# Side-chain replacements in a minibinder against a DUF7793 protein

The target is a DUF7793 domain-containing protein from Flavobacteriaceae.

Target sequence: MDYDYENKYAGYKLRDRILYITFKKSLNITYDVARKLVQDRLRFQSFSNFDVICDISDVKSIQSEARTYLSTYGSNLLANVALVSTNATVYTMALFYIRINNPKAPTRLFKSINEAIDYIKSIKKL

Starting binder sequence: QILVPWDSLSPEARRKAEELFRELPGDQPRPAFLVAIQALLDGGSAEDRELAHAFQVLLHEAEERQ

In silico complex, binder last:
Amino acid sequence: MDYDYENKYAGYKLRDRILYITFKKSLNITYDVARKLVQDRLRFQSFSNFDVICDISDVKSIQSEARTYLSTYGSNLLANVALVSTNATVYTMALFYIRINNPKAPTRLFKSINEAIDYIKSIKKL
Amino acid sequence: QILVPWDSLSPEARRKAEELFRELPGDQPRPAFLVAIQALLDGGSAEDRELAHAFQVLLHEAEERQ
């Protein structure tokens, strides 16, 4: 819990050129929440492109309009995205997001943070 | 639970539901799927709701085959 930046909804950390985002407990992602998450991410990134590991385990819900936003404009300056959920319900919701909304940035889903880290590191070796 | 008839659902919803059903991990607990389906019904578009209905039918049929 040593974030570089934190808002009401998420923590952000840049480590080894990977952007880590962790959503806070019981988060309901409305369109307005999604906009704030992305605005703060873009400022935090200082307009640089990063691979992202996003821990979504504690998300409670997400609106259709938020999914549309995150998958289109909300994917700006993301290279590869690894979504992580240890929660089975959230994992299923994330799979729905990937397959329904087809996010602009290449997105994969993992059950653990370590699998996501291994994936992102494998890509960066090239 | 009351299931929407499979044949009343669009071919697109049926196809997407079948693809999603194959991609779900077989070891995840059924209640997690039910909660995720309900979230899609409650907060989703008309297309999302139709997909959720198609997925419910597939889940029910899978249980009937056990």

However plausible they seem, the structures and binding effects described here are computed predictions, not measurements.

## L20Q

From what the model says, L20Q likely diminishes binding relative to the starting design, which is the baseline until a mutant improves on it. In the binder's first helix, L20 rests against target L95, F96 and R99. With glutamine, the binder cannot be placed reliably, perhaps because a polar amide is costly to bury beside these largely hydrophobic neighbors.

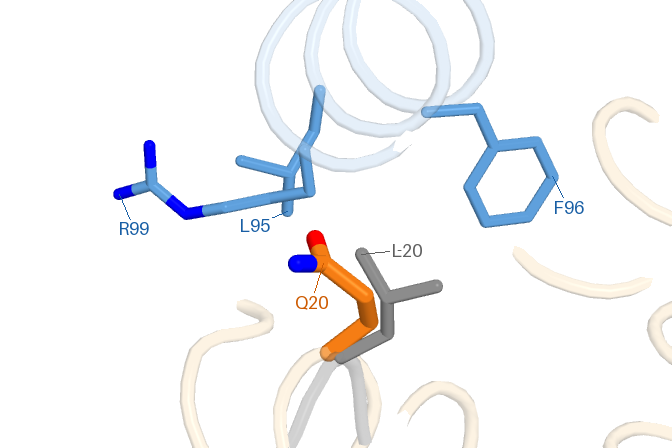
L20Q laid onto the baseline pose, with the old side chain gray, the new one orange, and target L95, F96 and R99 blue. Throughout, dashed lines are the polar contacts of just the one model drawn; the text follows the consensus of the predictions, so the two can differ.

## E23W+L24N

In the E23W+L24N mutant, recognition of the target is predicted to be poorer. Binder E23 forms a salt bridge with target R99, and binder L24 lies against target L95. The replacements remove both the charge and the aliphatic side chain, and the modelled complex becomes uncertain. Either loss could be responsible.

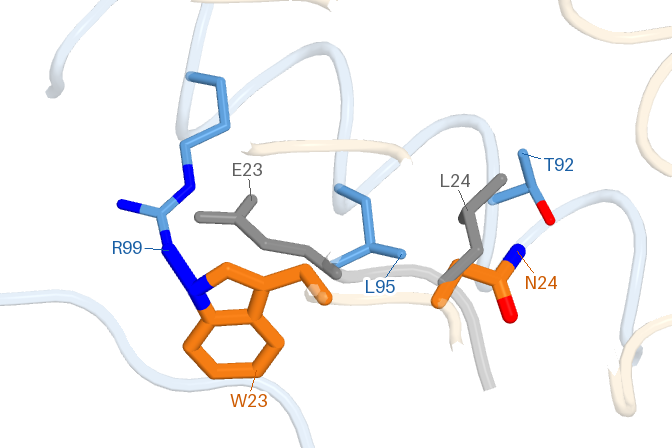
E23W+L24N with target T92, L95 and R99.

## D27N

D27N is expected to disfavor complex formation. Binder D27, in the loop after the first helix, pairs with target K111. Asparagine keeps the shape but lacks the charge, and no dependable binding mode emerges. The starting design may rely on this salt bridge.

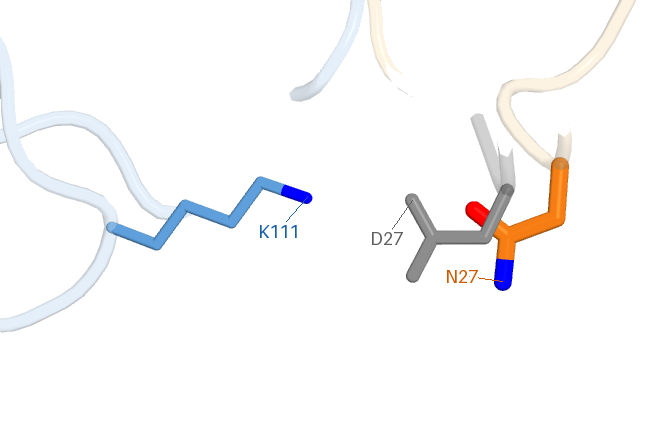
D27N beside target K111.

## E23W+A32S

By the model's account, E23W+A32S likely weakens binding. Tryptophan again removes the charge that pairs with target R99. In the binder's second helix, serine adds a hydroxyl where A32 meets target A88 and T89. The mutant's position on the target is unresolved, and the two effects cannot be separated.

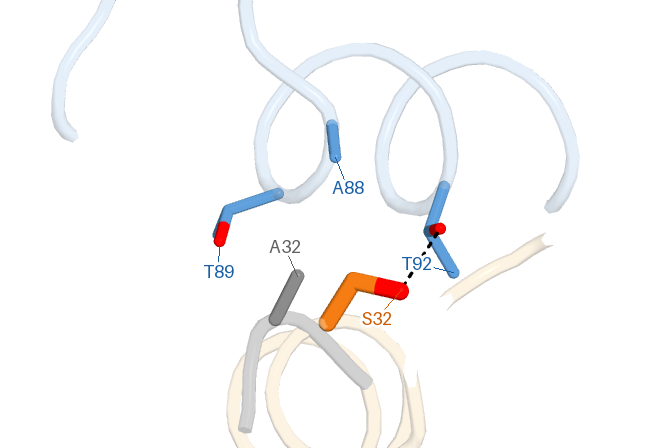
A32S with target A88, T89 and T92.

## P25I+L40E

The P25I+L40E mutant is predicted to recognize the target less well. Binder P25 sits against target Y91 and K111, while L40, in the binder's second helix, touches target F96. Freeing the loop from proline's constraint or putting a carboxylate against a hydrophobic ring could each be costly, but the mutant structure is too uncertain to say which matters.

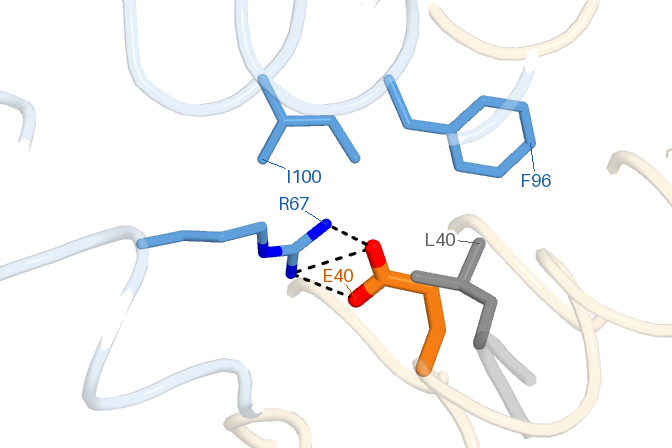
L40E with target R67, F96 and I100.

## Q28D+S45N

As modelled, Q28D+S45N likely disfavors complex formation. Both positions lie in binder loops: Q28 contacts target A88, and S45 only grazes target S64. The mutant has no well-defined placement. A new charge at the more engaged position is a possible cause, though neither replacement is tested alone.

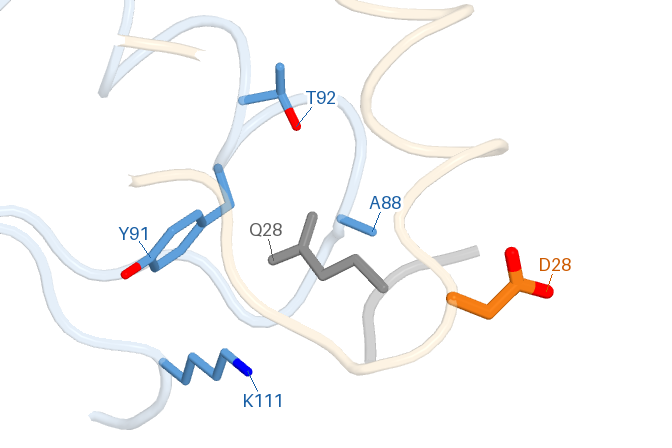
Q28D laid onto the baseline pose, with target A88, Y91, T92 and K111.

## E23R+I37K

The model suggests that E23R+I37K diminishes binding. Arginine puts a like charge where binder E23 attracts target R99, and lysine adds a charge where binder I37 brushes target F96. Both are plausible liabilities, although there is no trustworthy mutant complex in which to examine them.

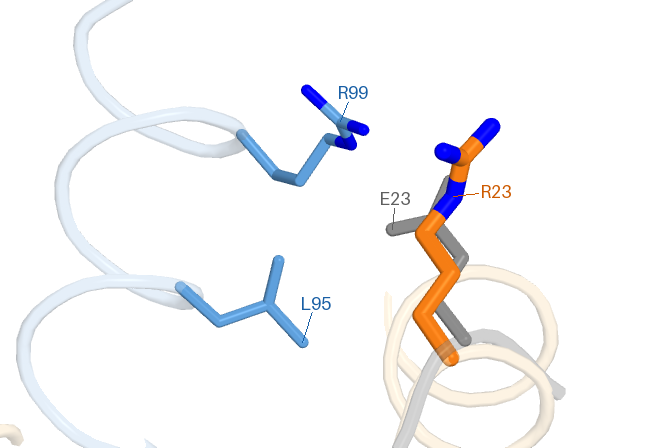
E23R laid onto the baseline pose, with target L95 and R99.

## P29I

In the P29I mutant, computed recognition is poorer. Binder P29 leans on target A88 from the loop leading into the second helix. Isoleucine is also nonpolar, yet it leaves the binder's placement in doubt, so proline's compact shape or restricted backbone may be what counts.

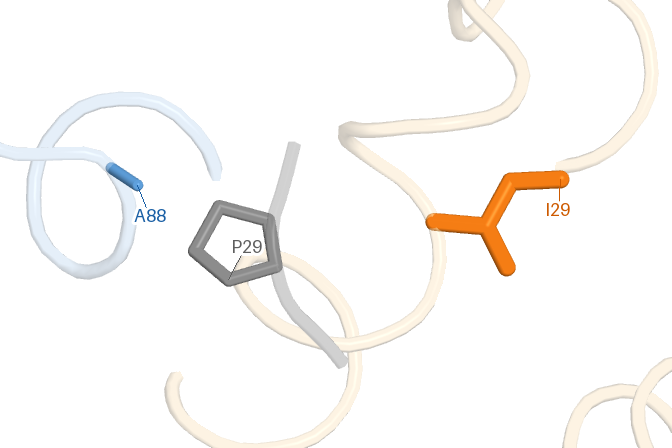
P29I laid onto the baseline pose, beside target A88.

## L51F

L51F is predicted to favor complex formation strongly. In the binder's third helix, L51 contacts target I100, whereas phenylalanine reaches target F96 and R99 as well. The larger, flat ring probably covers this patch more fully.

Other contacts shift too. Binder K16 now lies along target R99 and hydrogen-bonds to the backbone of target I100, and binder E19 gains a salt bridge with R99. Binder E23 loses its packing against R99 but keeps the salt bridge, and binder Q28 stops packing against target A88. L51F becomes the baseline.

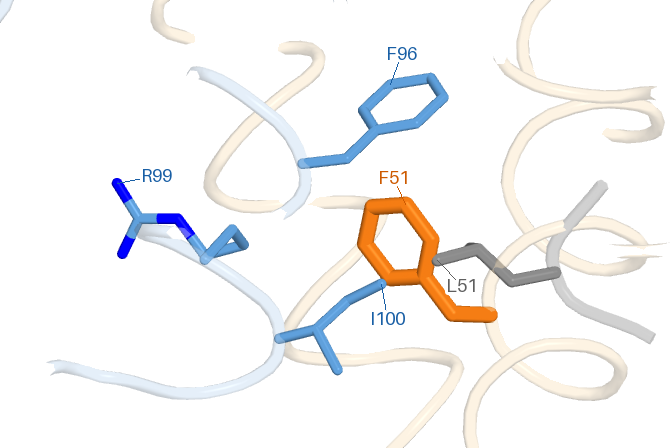
L51F with target F96, R99 and I100.

## Q28N

From what the model says, Q28N likely has little effect on binding. In the new baseline, binder Q28 rests on target Y91 and hydrogen-bonds to target T92, K111 and the backbone of A88. The shorter asparagine merely skims target T92 and L95. Those hydrogen bonds apparently bring little net benefit, perhaps because water satisfies the same groups in the free proteins. The baseline keeps glutamine.

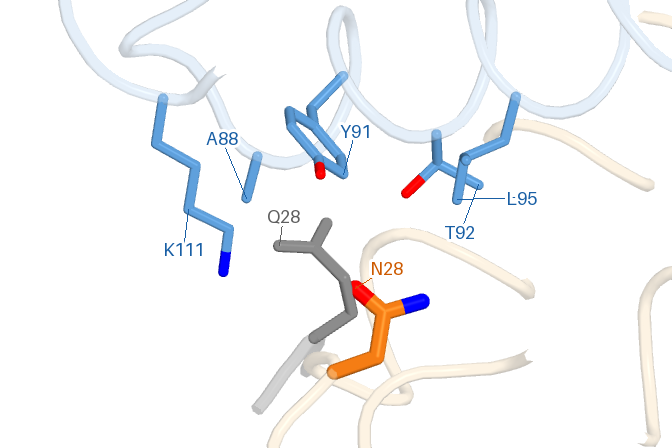
Q28N with target A88, Y91, T92, L95 and K111.

## A32I

With A32I, recognition is expected to be poorer. Binder A32 contacts target A88, and isoleucine extends this to target T89. However, the salt bridges from binder E19 to target R99 and from binder D27 to target K111 disappear, as does the packing of binder K16 against R99. The branched side chain may push the partners out of register, and it is not kept.

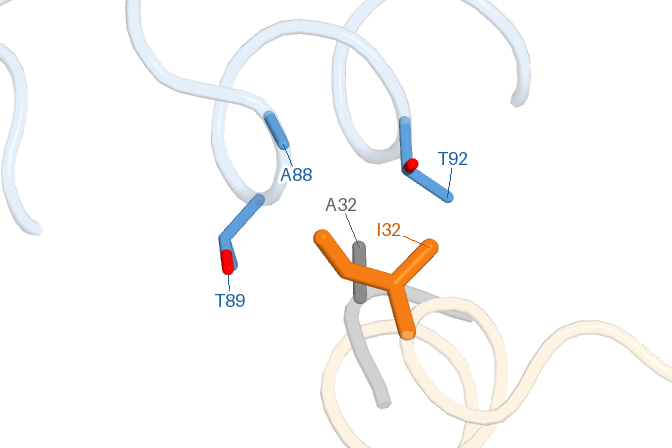
A32I with target A88, T89 and T92.

## E23D+D27S

E23D+D27S likely leaves modelled complex formation about the same. The binder's shorter D23 has no lasting hold on target R99, and its S27 hardly reaches target K111. Binder Q28 also loses its hydrogen bonds to target T92 and K111. Given the earlier cost of D27N, this tolerance may reflect support from binder F51, or a difference between serine and asparagine. The baseline is unchanged.

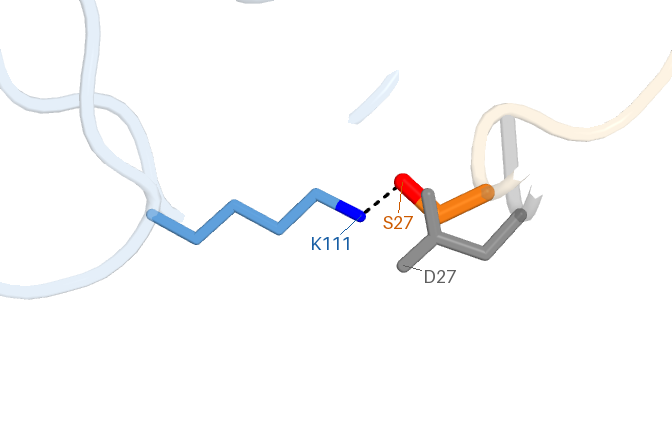
D27S beside target K111.

## P25M

The model indicates that P25M greatly diminishes binding. Binder P25 only brushes target Y91 and L95 in this baseline, and methionine finds no steady partner. Binder L24 gains contact with L95, while binder Q28 loses its hydrogen bonds to target T92 and K111. Other mutants shed those bonds harmlessly, so the contacts do not explain the large penalty. Proline, which stays, may set the shape of the loop.

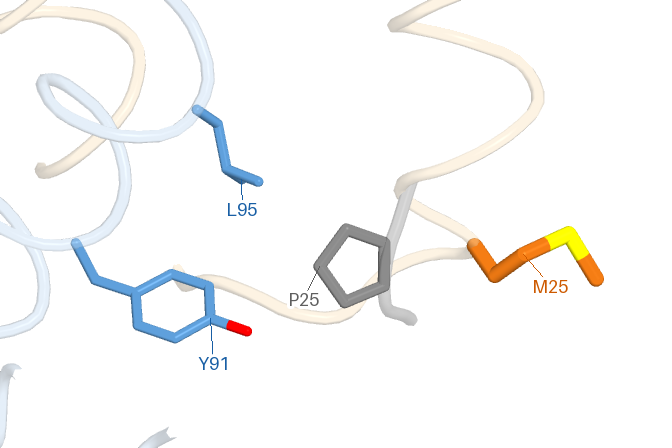
P25M with target Y91 and L95.

## I37P

In the I37P mutant, predicted recognition is far poorer. Binder I37 presses on target F96 in the baseline, but with proline no credible complex is found. Proline lacks the backbone amide hydrogen that a helix needs, so it probably distorts the binder's second helix besides removing a hydrophobic contact.

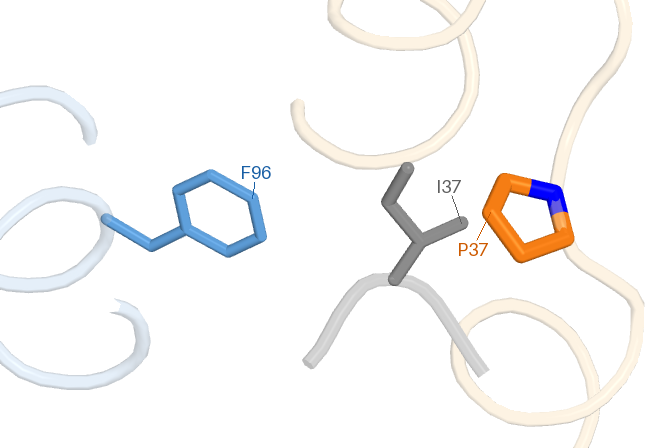
I37P laid onto the baseline pose, beside target F96.

## G26P

G26P is expected to leave complex formation essentially unaffected. Neither glycine nor proline makes a persistent target contact from this position in the binder's loop, which seems able to accommodate the more constrained backbone. The replacement is not carried forward.

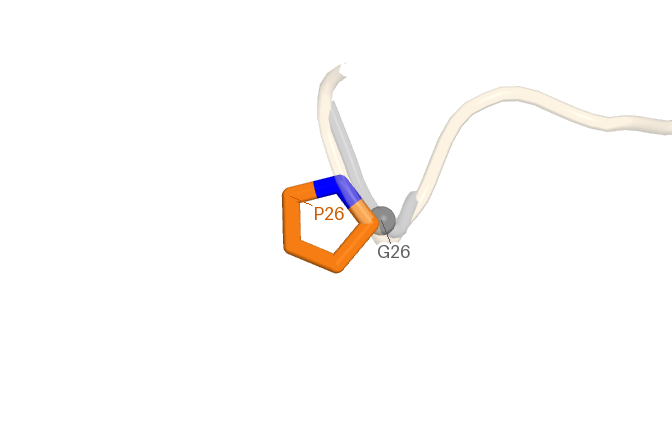
G26P, with no target residue close enough to be drawn.

## Q28I

According to the model, Q28I likely enhances binding. Isoleucine gives up glutamine's hydrogen bonds to target A88, T92 and K111 and retains the contact with target Y91. A nonpolar side chain may suit that aromatic ring while costing less to remove from water, a reading consistent with both Q28N and Q28D+S45N. The baseline is now Q28I+L51F.

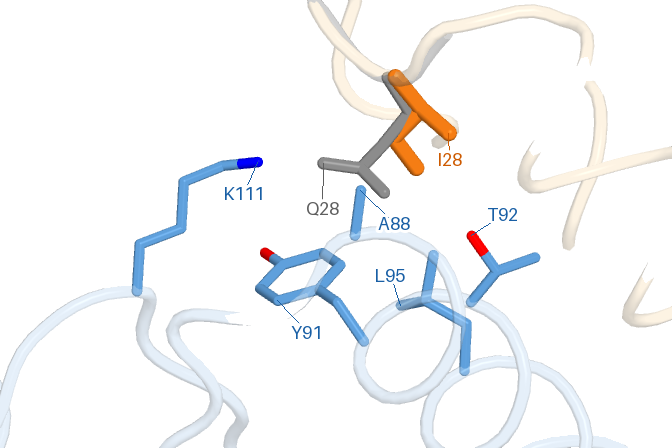
Q28I with target A88, Y91, T92, L95 and K111.

## A36W

The A36W mutant is computed to recognize the target far less well. Binder A36 fits against target T92, M93 and F96. Tryptophan keeps these partners and adds target T89, including a hydrogen bond to its backbone, but binder K16 and E19 lose their hold on target R99. As with A32I, extra bulk on the second helix seems to gain local contact at the expense of the overall fit. Alanine stays.

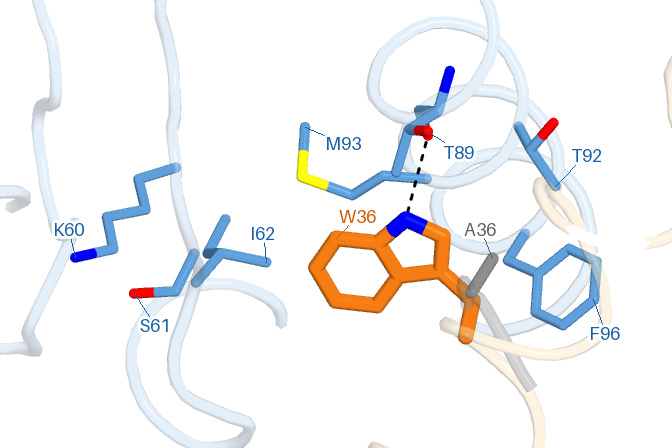
A36W with nearby target residues, including T89, T92, M93 and F96.

## L20A+F33V

L20A+F33V is predicted to favor complex formation. Binder A20 keeps leucine's contact with target R99 but gives up target L95 and F96, and binder V33 scarcely reaches target T92, on which phenylalanine rests. Elsewhere, binder L24, P25 and I28 gain packing against target L95, K111 and A88, respectively, while binder P29 leaves A88 and binder F51 leaves R99.

The smaller side chains may let the loop settle closer, although neither replacement can be credited alone. The contrast with L20Q suggests that polarity at binder position 20 may matter more than lost bulk, but the backgrounds differ. Both replacements join the baseline.

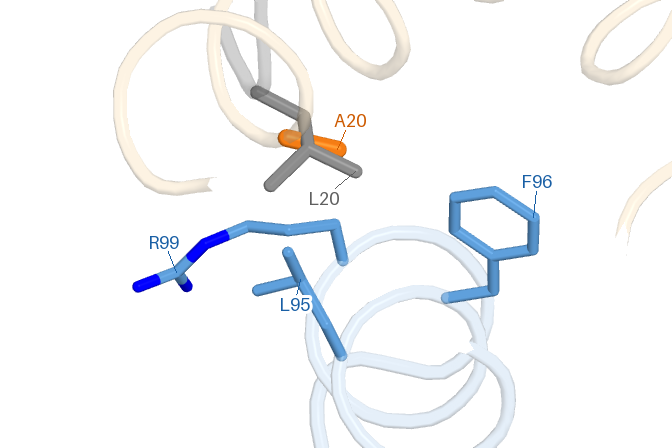
L20A with target L95, F96 and R99.

## What the target asks of a binder

The best design overall is L20A+Q28I+F33V+L51F. It is predicted to bind far better than the starting design, and its interface is modelled with confidence.

Final binder sequence: QILVPWDSLSPEARRKAEEAFRELPGDIPRPAVLVAIQALLDGGSAEDREFAHAFQVLLHEAEERQ

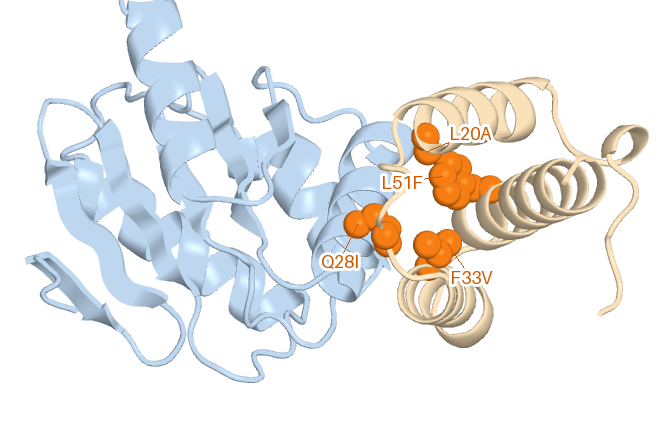
The whole final complex, with the target pale blue, the binder pale orange, and side chains that differ from the start as orange spheres.

The predictions favor hydrophobic cover for target F96 and I100. Phenylalanine at binder position 51 is the clearest single gain, and it shares this patch with binder I37, L40 and F55. Where the binder's second helix lies close to target A88, T89, T92 and M93, alanine is preferred to bulkier residues at binder positions 32 and 36. In the binder's loop, the favored choices are isoleucine at 28, against target Y91 and A88, and proline at 25 and 29. Smaller nonpolar residues at binder positions 20 and 33 are favored as a pair.

Polar contacts surround this core: binder K16 with the backbone of target I100, binder E23 with target R99, binder D27 with target K111, and binder D48 with target S64 and R67. The salt bridges from E23 and D27 appear dispensable in the L51F background.

The predictions argue against bulk at binder positions 32 and 36, proline within the second helix, and loss of the loop prolines. Less firmly, they discourage polar or charged side chains against target L95 and F96. Added contacts appear to help only when the rest of the binder stays seated.